# Interface mutations in a minibinder against a Burkholderiales cytochrome C biogenesis protein

Target, cytochrome C biogenesis protein (possibly a single domain): MTKHFFRMMHTRHLFQCFIVMAFAWAAFAHAEPTLLEPDQAFQVKVQQRHNDDVTAHFTIADNYYLYRDRMRIAVKDSPGVVIQSVRFPAGIMKQDPNFGRMEIYKNGVVVNIVLKRPAGTQKVTLVTDYQGCEEKTGVCYPPMQKAHTLTLKN

Starting binder, 64 residues: SELEELRREHPEIVEEMIRTGPPLAQLRIALKYGGEDDTEWMSERQRRIVRVAKRFMEILRRLA

Predicted starting complex, target first:
Amino acid sequence: MTKHFFRMMHTRHLFQCFIVMAFAWAAFAHAEPTLLEPDQAFQVKVQQRHNDDVTAHFTIADNYYLYRDRMRIAVKDSPGVVIQSVRFPAGIMKQDPNFGRMEIYKNGVVVNIVLKRPAGTQKVTLVTDYQGCEEKTGVCYPPMQKAHTLTLKN
Amino acid sequence: SELEELRREHPEIVEEMIRTGPPLAQLRIALKYGGEDDTEWMSERQRRIVRVAKRFMEILRRLA
């Protein structure tokens, strides 16, 4: 009786450990969708186009998107320089699993910025804020912030 | 068991972790690129997902 009971408990314990370990391993093996690094998923390049006209070109990887309402452009450490206007193109409306109905951008977006600057201004630093997600998984990235220092031409 | 209790409390999230993995992927992104304790950038749904995924992984670690 004692040997039978000890064998049964030992076998059941080993079986339970195997099931848990197999379950954990299967979860890892099935696993994580291949997600891009934040800077691979979302890229931004800011360039002076002409005089006080500046563009921010966002490149958005396939299956990723950016929230329109999470995008901001600001001036940093540039005395006397202000943003006169920022023009965001129309995006696509999406029923987002995380935030409900949201306007988004896919593939890319160009944001047009008009500056106002003191005469003789040679440099400006613009800061872009943005946030996005992977579309198939609904996995979202933390907000990103990038600084862009331009040497302005006349 | 603790796993069954978690599954009963959060059936959709646990099912998704088992089948496809997005809750675990969301946890990994939050841990690697998110600030410590800063969750204001996430929706209430995402915070719940991350919390459940953390509990799931903790339970598995204790059983291993």

Binder helix 3 lies across target residues E32–P38 and T137–P142. The following loop and the start of helix 4 reach target P97–F99 and C140–P143, while helix 2 and the end of helix 4 meet target V20–F28. All structures and outcomes here are computational predictions, not laboratory measurements.

Each mutant is built on, and compared with, the best design so far, called the incumbent. Residues belong to the binder unless marked as the target's.

## Helix 3 and the adjoining loop

Applied to the starting design, A25E/I29L/L63I is predicted to disfavor binding. Originally, A25 rests on target P33, I29 on target L35, V139 and Y141, and L63 on target V20. The mutant cannot be placed reliably, but added charge and altered branching may fit these nonpolar surfaces poorly.

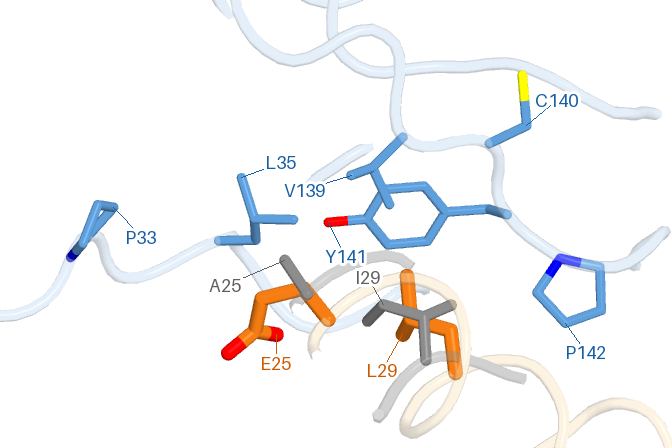
I29L and A25E near target P33, L35, V139 and Y141, with old side chains gray, new ones orange and target residues blue. Here and below, any dashes link polar atoms that lie close in one sampled model; the text counts only contacts that most of the models share.

Y33E/S43R seems strongly unfavorable to modelled binding. In the incumbent, Y33 hydrogen-bonds to target E37, and S43 to the backbone of target N98. Glutamate could repel that acid and arginine could crowd the loop, although the mutant's position is uncertain.

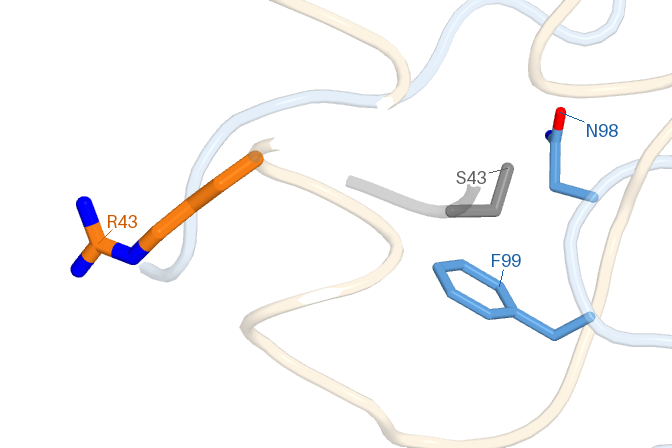
S43R beside target N98 and F99, with the mutant superimposed on the earlier pose.

The binder bearing R19E/Y33H/L63P is predicted to perform like the incumbent, which is retained. Like tyrosine, H33 hydrogen-bonds to target E37 and lies against target P38 and P142, suggesting that either polar ring serves. Position 19 stays out of steady contact, and losing the L63 contact with target V20 has no evident cost.

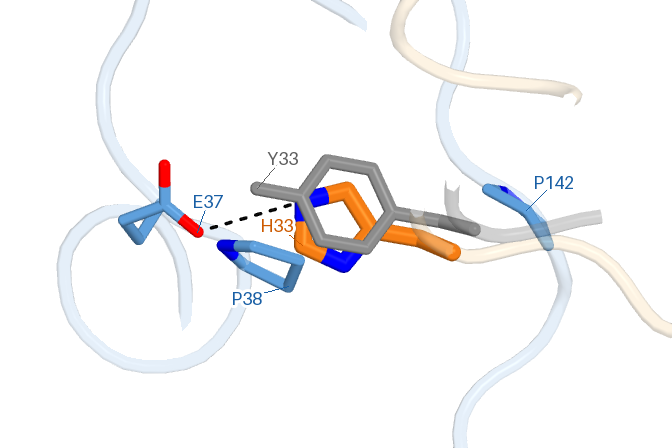
Y33H with target E37, P38 and P142.

On the incumbent, R19Q/R28K/W41M strongly disfavors predicted binding. R28 forms a salt bridge with target E32, and W41 spreads over target C140–P143. No dependable complex emerges for the mutant; lysine's shorter reach or the loss of the broad indole ring could be responsible.

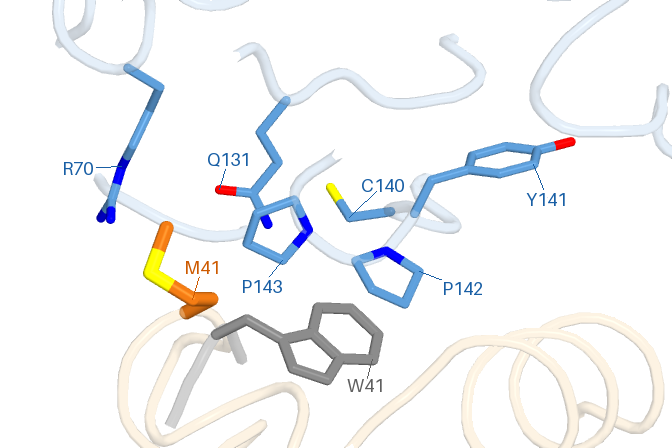
W41M with target R70, Q131 and C140–P143.

I18L/Q26F/R28Y appears unfavorable to computed binding. Phenylalanine cannot reproduce the hydrogen bond from Q26 to the target C140 backbone, nor tyrosine the salt bridge to target E32, and I18L reshapes a contact with target F23. The polar losses are plausible causes, but the new geometry is unresolved.

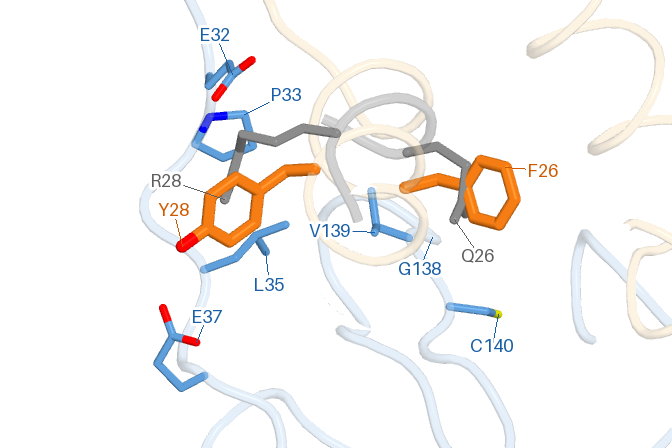
Q26F and R28Y near target E32, V139 and C140, with the mutant overlaid on the earlier pose.

The L24M/Y33L/W41F mutant is expected to fall far short of the incumbent. L24 only grazes target E32, whereas Y33 and W41 both lean on target P142. Aromatic rings stack well on proline, so removing one and shrinking the other may explain why no clear binding mode is found.

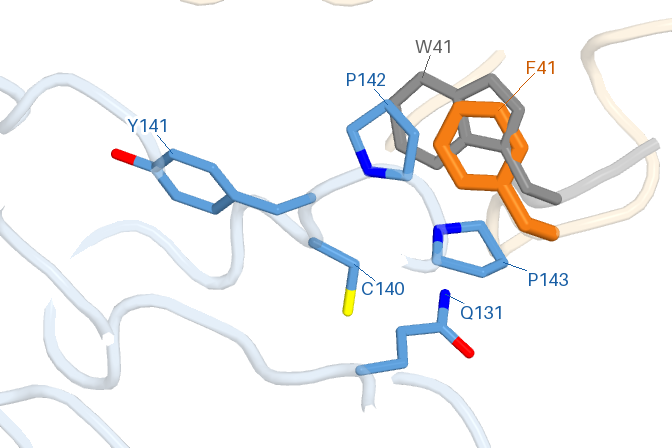
W41F with target Q131 and C140–P143.

Introducing A25E/R28Q/S43A is predicted to disfavor binding strongly. It removes the charge paired with target E32, adds an acid nearby and deletes the hydroxyl facing target N98. Any of these could matter, and the mutant's placement is too doubtful to distinguish them.

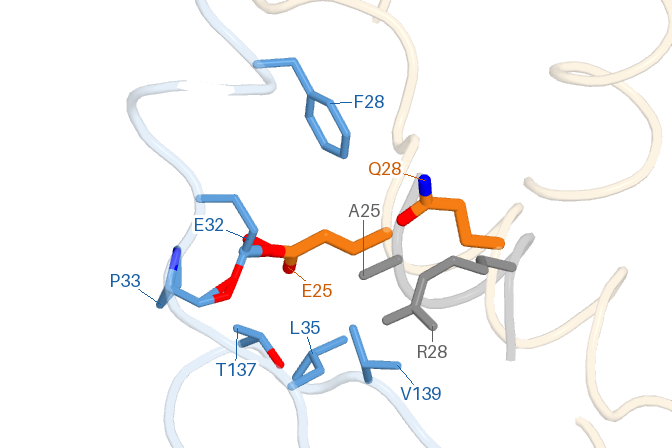
A25E and R28Q with target E32, P33, L35 and V139.

I29G/L63V seems highly unfavorable to modelled binding, and its contacts cannot be assigned. Glycine would leave target L35, V139 and Y141 uncovered and could loosen helix 3. Because position 63 tolerates proline in an earlier mutant, I29G is the likelier cause.

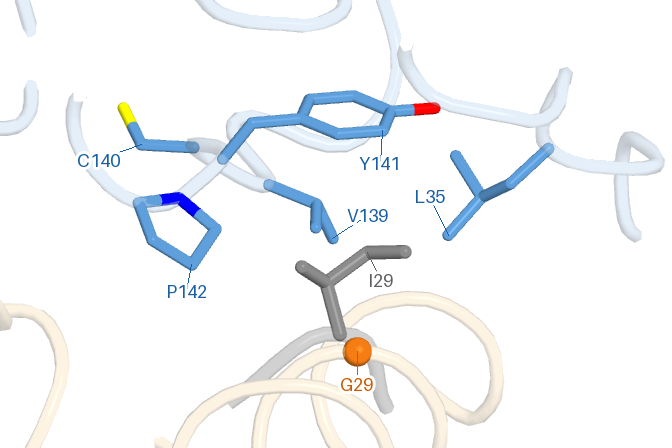
I29G with target L35, V139 and Y141.

## Around the first turns of helix 3

The binder bearing E16D/P22A is predicted to outperform the incumbent by a wide margin, and replaces it. P22 sits against target T137, while A22 only brushes target P33, T137 and V139. Position 16 has no stable contact in either form, and the W41 backbone loses its hydrogen bond to target Q131. These contacts do not explain the gain.

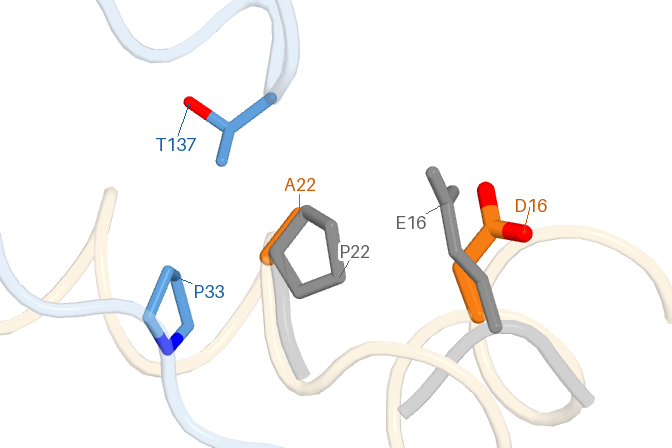
P22A and E16D, shown with target P33 and T137.

Applied to this new incumbent, A22G/Q26E strongly disfavors computed binding. E26 still meets target V139 but loses the hydrogen bond to the target C140 backbone, probably because glutamate lacks glutamine's amide donor. G22 no longer brushes target T137 and may fray the helix. An added hydrogen bond from S43 to target N98 does not compensate.

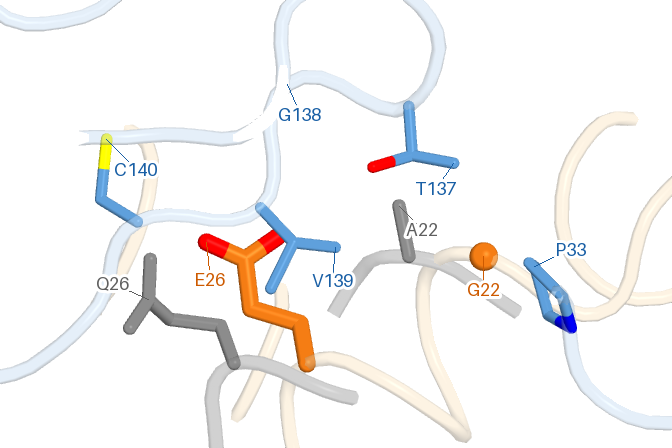
Q26E and A22G with target P33 and T137–C140.

Q26F/M42K/R45I appears very unfavorable to predicted binding. The new side chains cannot supply the hydrogen bonds from Q26 to target C140 or from R45 to target N98, while M42 only skims target F99 to begin with. Without a trustworthy mutant complex, blaming the lost bonds remains an inference.

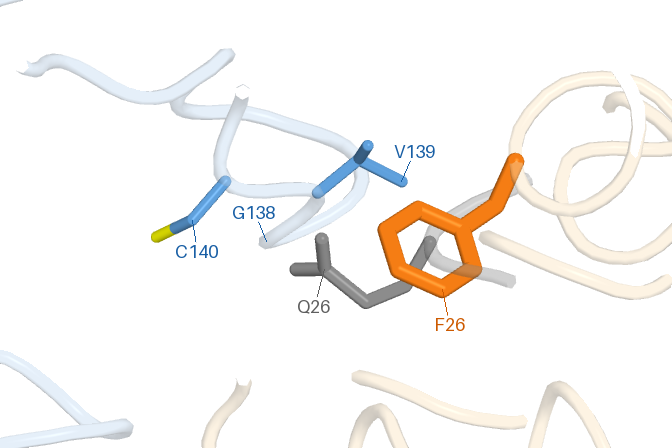
Q26F with target G138, V139 and C140.

## The central patch and its margins

The A30S/D38N/E44P mutant outperforms the incumbent in the prediction and is carried forward. S30 gains a faint contact with target P142, while positions 38 and 44 remain without steady partners. Proline may stabilize the start of helix 4, but no single mutation can be credited.

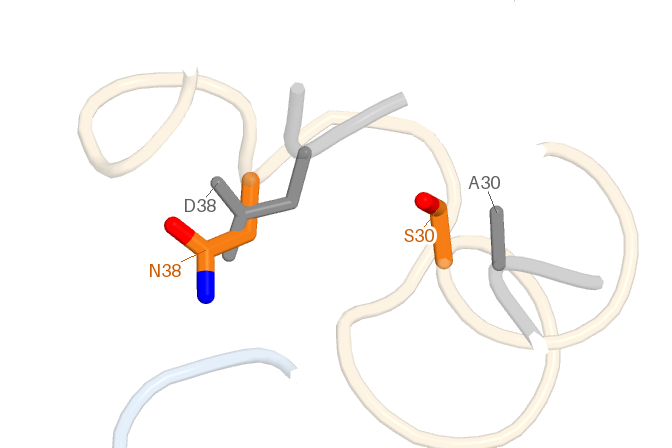
A30S and D38N, with no target residue near enough to be drawn.

Adding A25L/G34K/Q46S is computed to disfavor binding strongly. L25 engages target P33 and L35 more fully than alanine, and position 34 still only grazes target P142. S46 exchanges packing against target N98 for a hydrogen bond. Meanwhile, R45 loses its bond to that asparagine, and S43 switches from its backbone to its side chain. This rearrangement may outweigh the extra packing, including that of I29 on target P142.

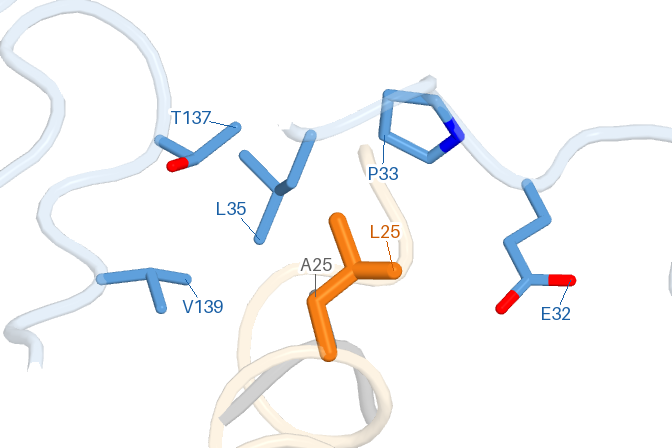
A25L near target P33, L35 and V139, with the old binder superimposed on the new pose.

A25K/K32R/W41M seems strongly unfavorable to modelled binding. M41 reaches target R70 and keeps target P143 but gives up target C140, Y141 and P142. R32 preserves the positive charge yet loses the salt bridge to target E37. These losses apparently exceed any benefit from K25, which hydrogen-bonds to the target P33 backbone and lies along target L35.

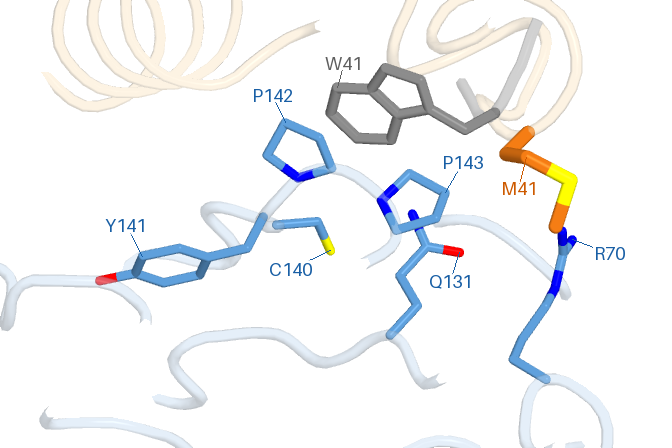
W41M beside target R70 and C140–P143.

## Helix 4 and the connecting loops

The binder bearing M17I/E36P/L60R is predicted to outperform the incumbent and takes its place. L60 has no persistent contact by this stage, whereas R60 lies against target W25, possibly in a cation–π interaction. Q46 also gains contact with target F99. Positions 17 and 36 make no steady contact before or after, but could contribute through the fold.

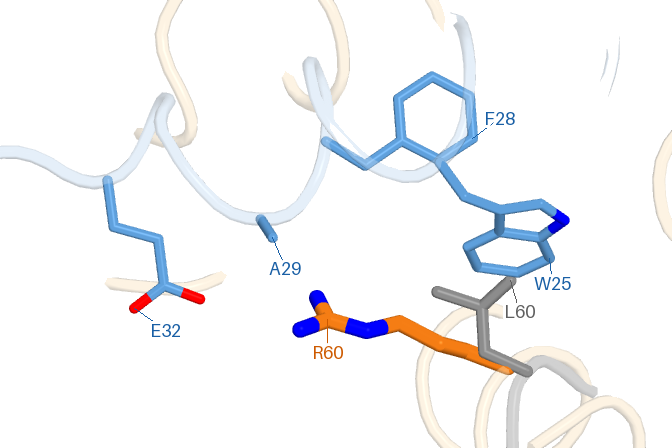
L60R near target W25, F28, A29 and E32, with the old binder overlaid on the new pose.

Applied to that design, I18V/R45H/R60F disfavors predicted binding. The shorter V18 loses contact with target F28, and H45 only brushes target P97 and N98, without arginine's hydrogen bond. F60, like the earlier leucine, fails to engage target W25, suggesting that hydrophobicity alone is insufficient there.

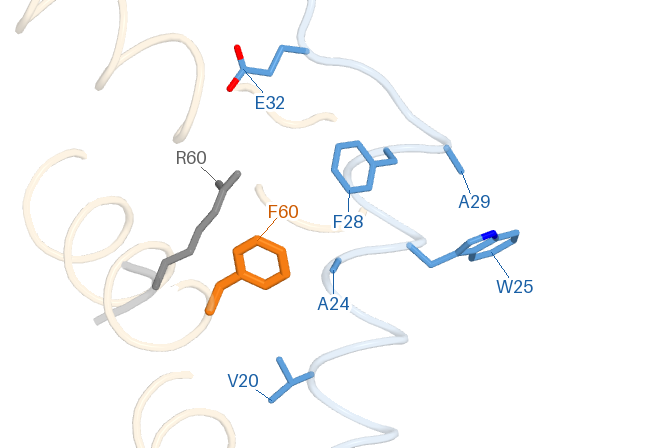
R60F with target A24, W25, F28 and E32.

G21V/Y33F/S43D appears highly unfavorable to computed binding. F33 keeps the ring contacts but cannot hydrogen-bond to target E37. D43 loses target N98, and R45 disengages from target P97 and N98. V21 gains packing against target F28 and E32, while L24 loses its contact with the latter. The missing hydrogen bonds plausibly cost more than the new packing returns.

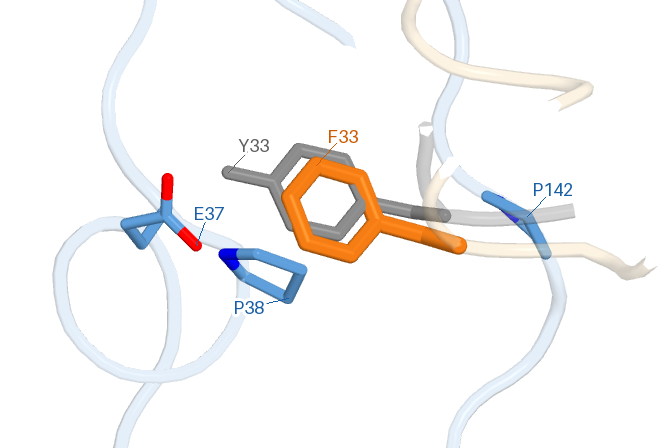
Y33F with target E37, P38 and P142.

## The whole interface

The best design carries E16D/M17I/P22A/A30S/E36P/D38N/E44P/L60R. Its interface is confidently modelled, and it is predicted to bind far better than the starting design.

Final binder: SELEELRREHPEIVEDIIRTGAPLAQLRISLKYGGPDNTEWMSPRQRRIVRVAKRFMEIRRRLA

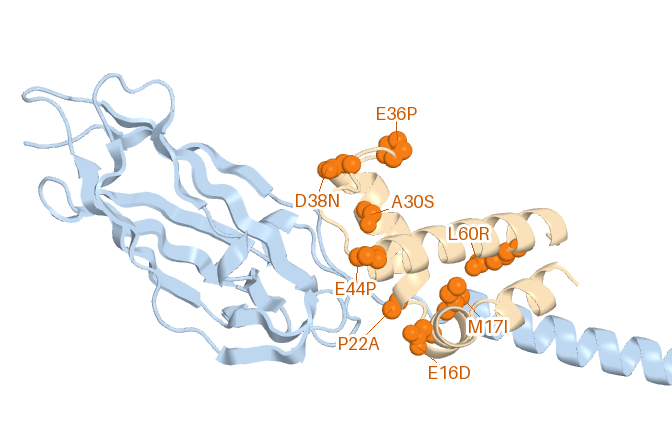
The final complex, with the target pale blue, the binder pale orange and side chains that differ from the start as orange spheres.

The predictions favor a nonpolar center, with isoleucine at 29 against target L35, V139 and Y141, tryptophan at 41 across target C140–P143, and a small alanine at 25 beside target P33. Around it, they favor precisely placed polar groups: Q26 for the target C140 backbone, tyrosine or histidine at 33 for target E37, and R28 and K32 for target E32 and E37, respectively. S43, R45 and Q46 surround target N98, while I18 and R60 meet target F28 and W25.

The predicted gains come from changes at the margins that leave the central side chains in place. Since mutations are always combined, individual preferences remain inferences. Within that limit, the predictions argue against acids at 25, 26, 33 or 43, smaller side chains at 29 or 41, and extra packing gained at the expense of established hydrogen bonds or salt bridges.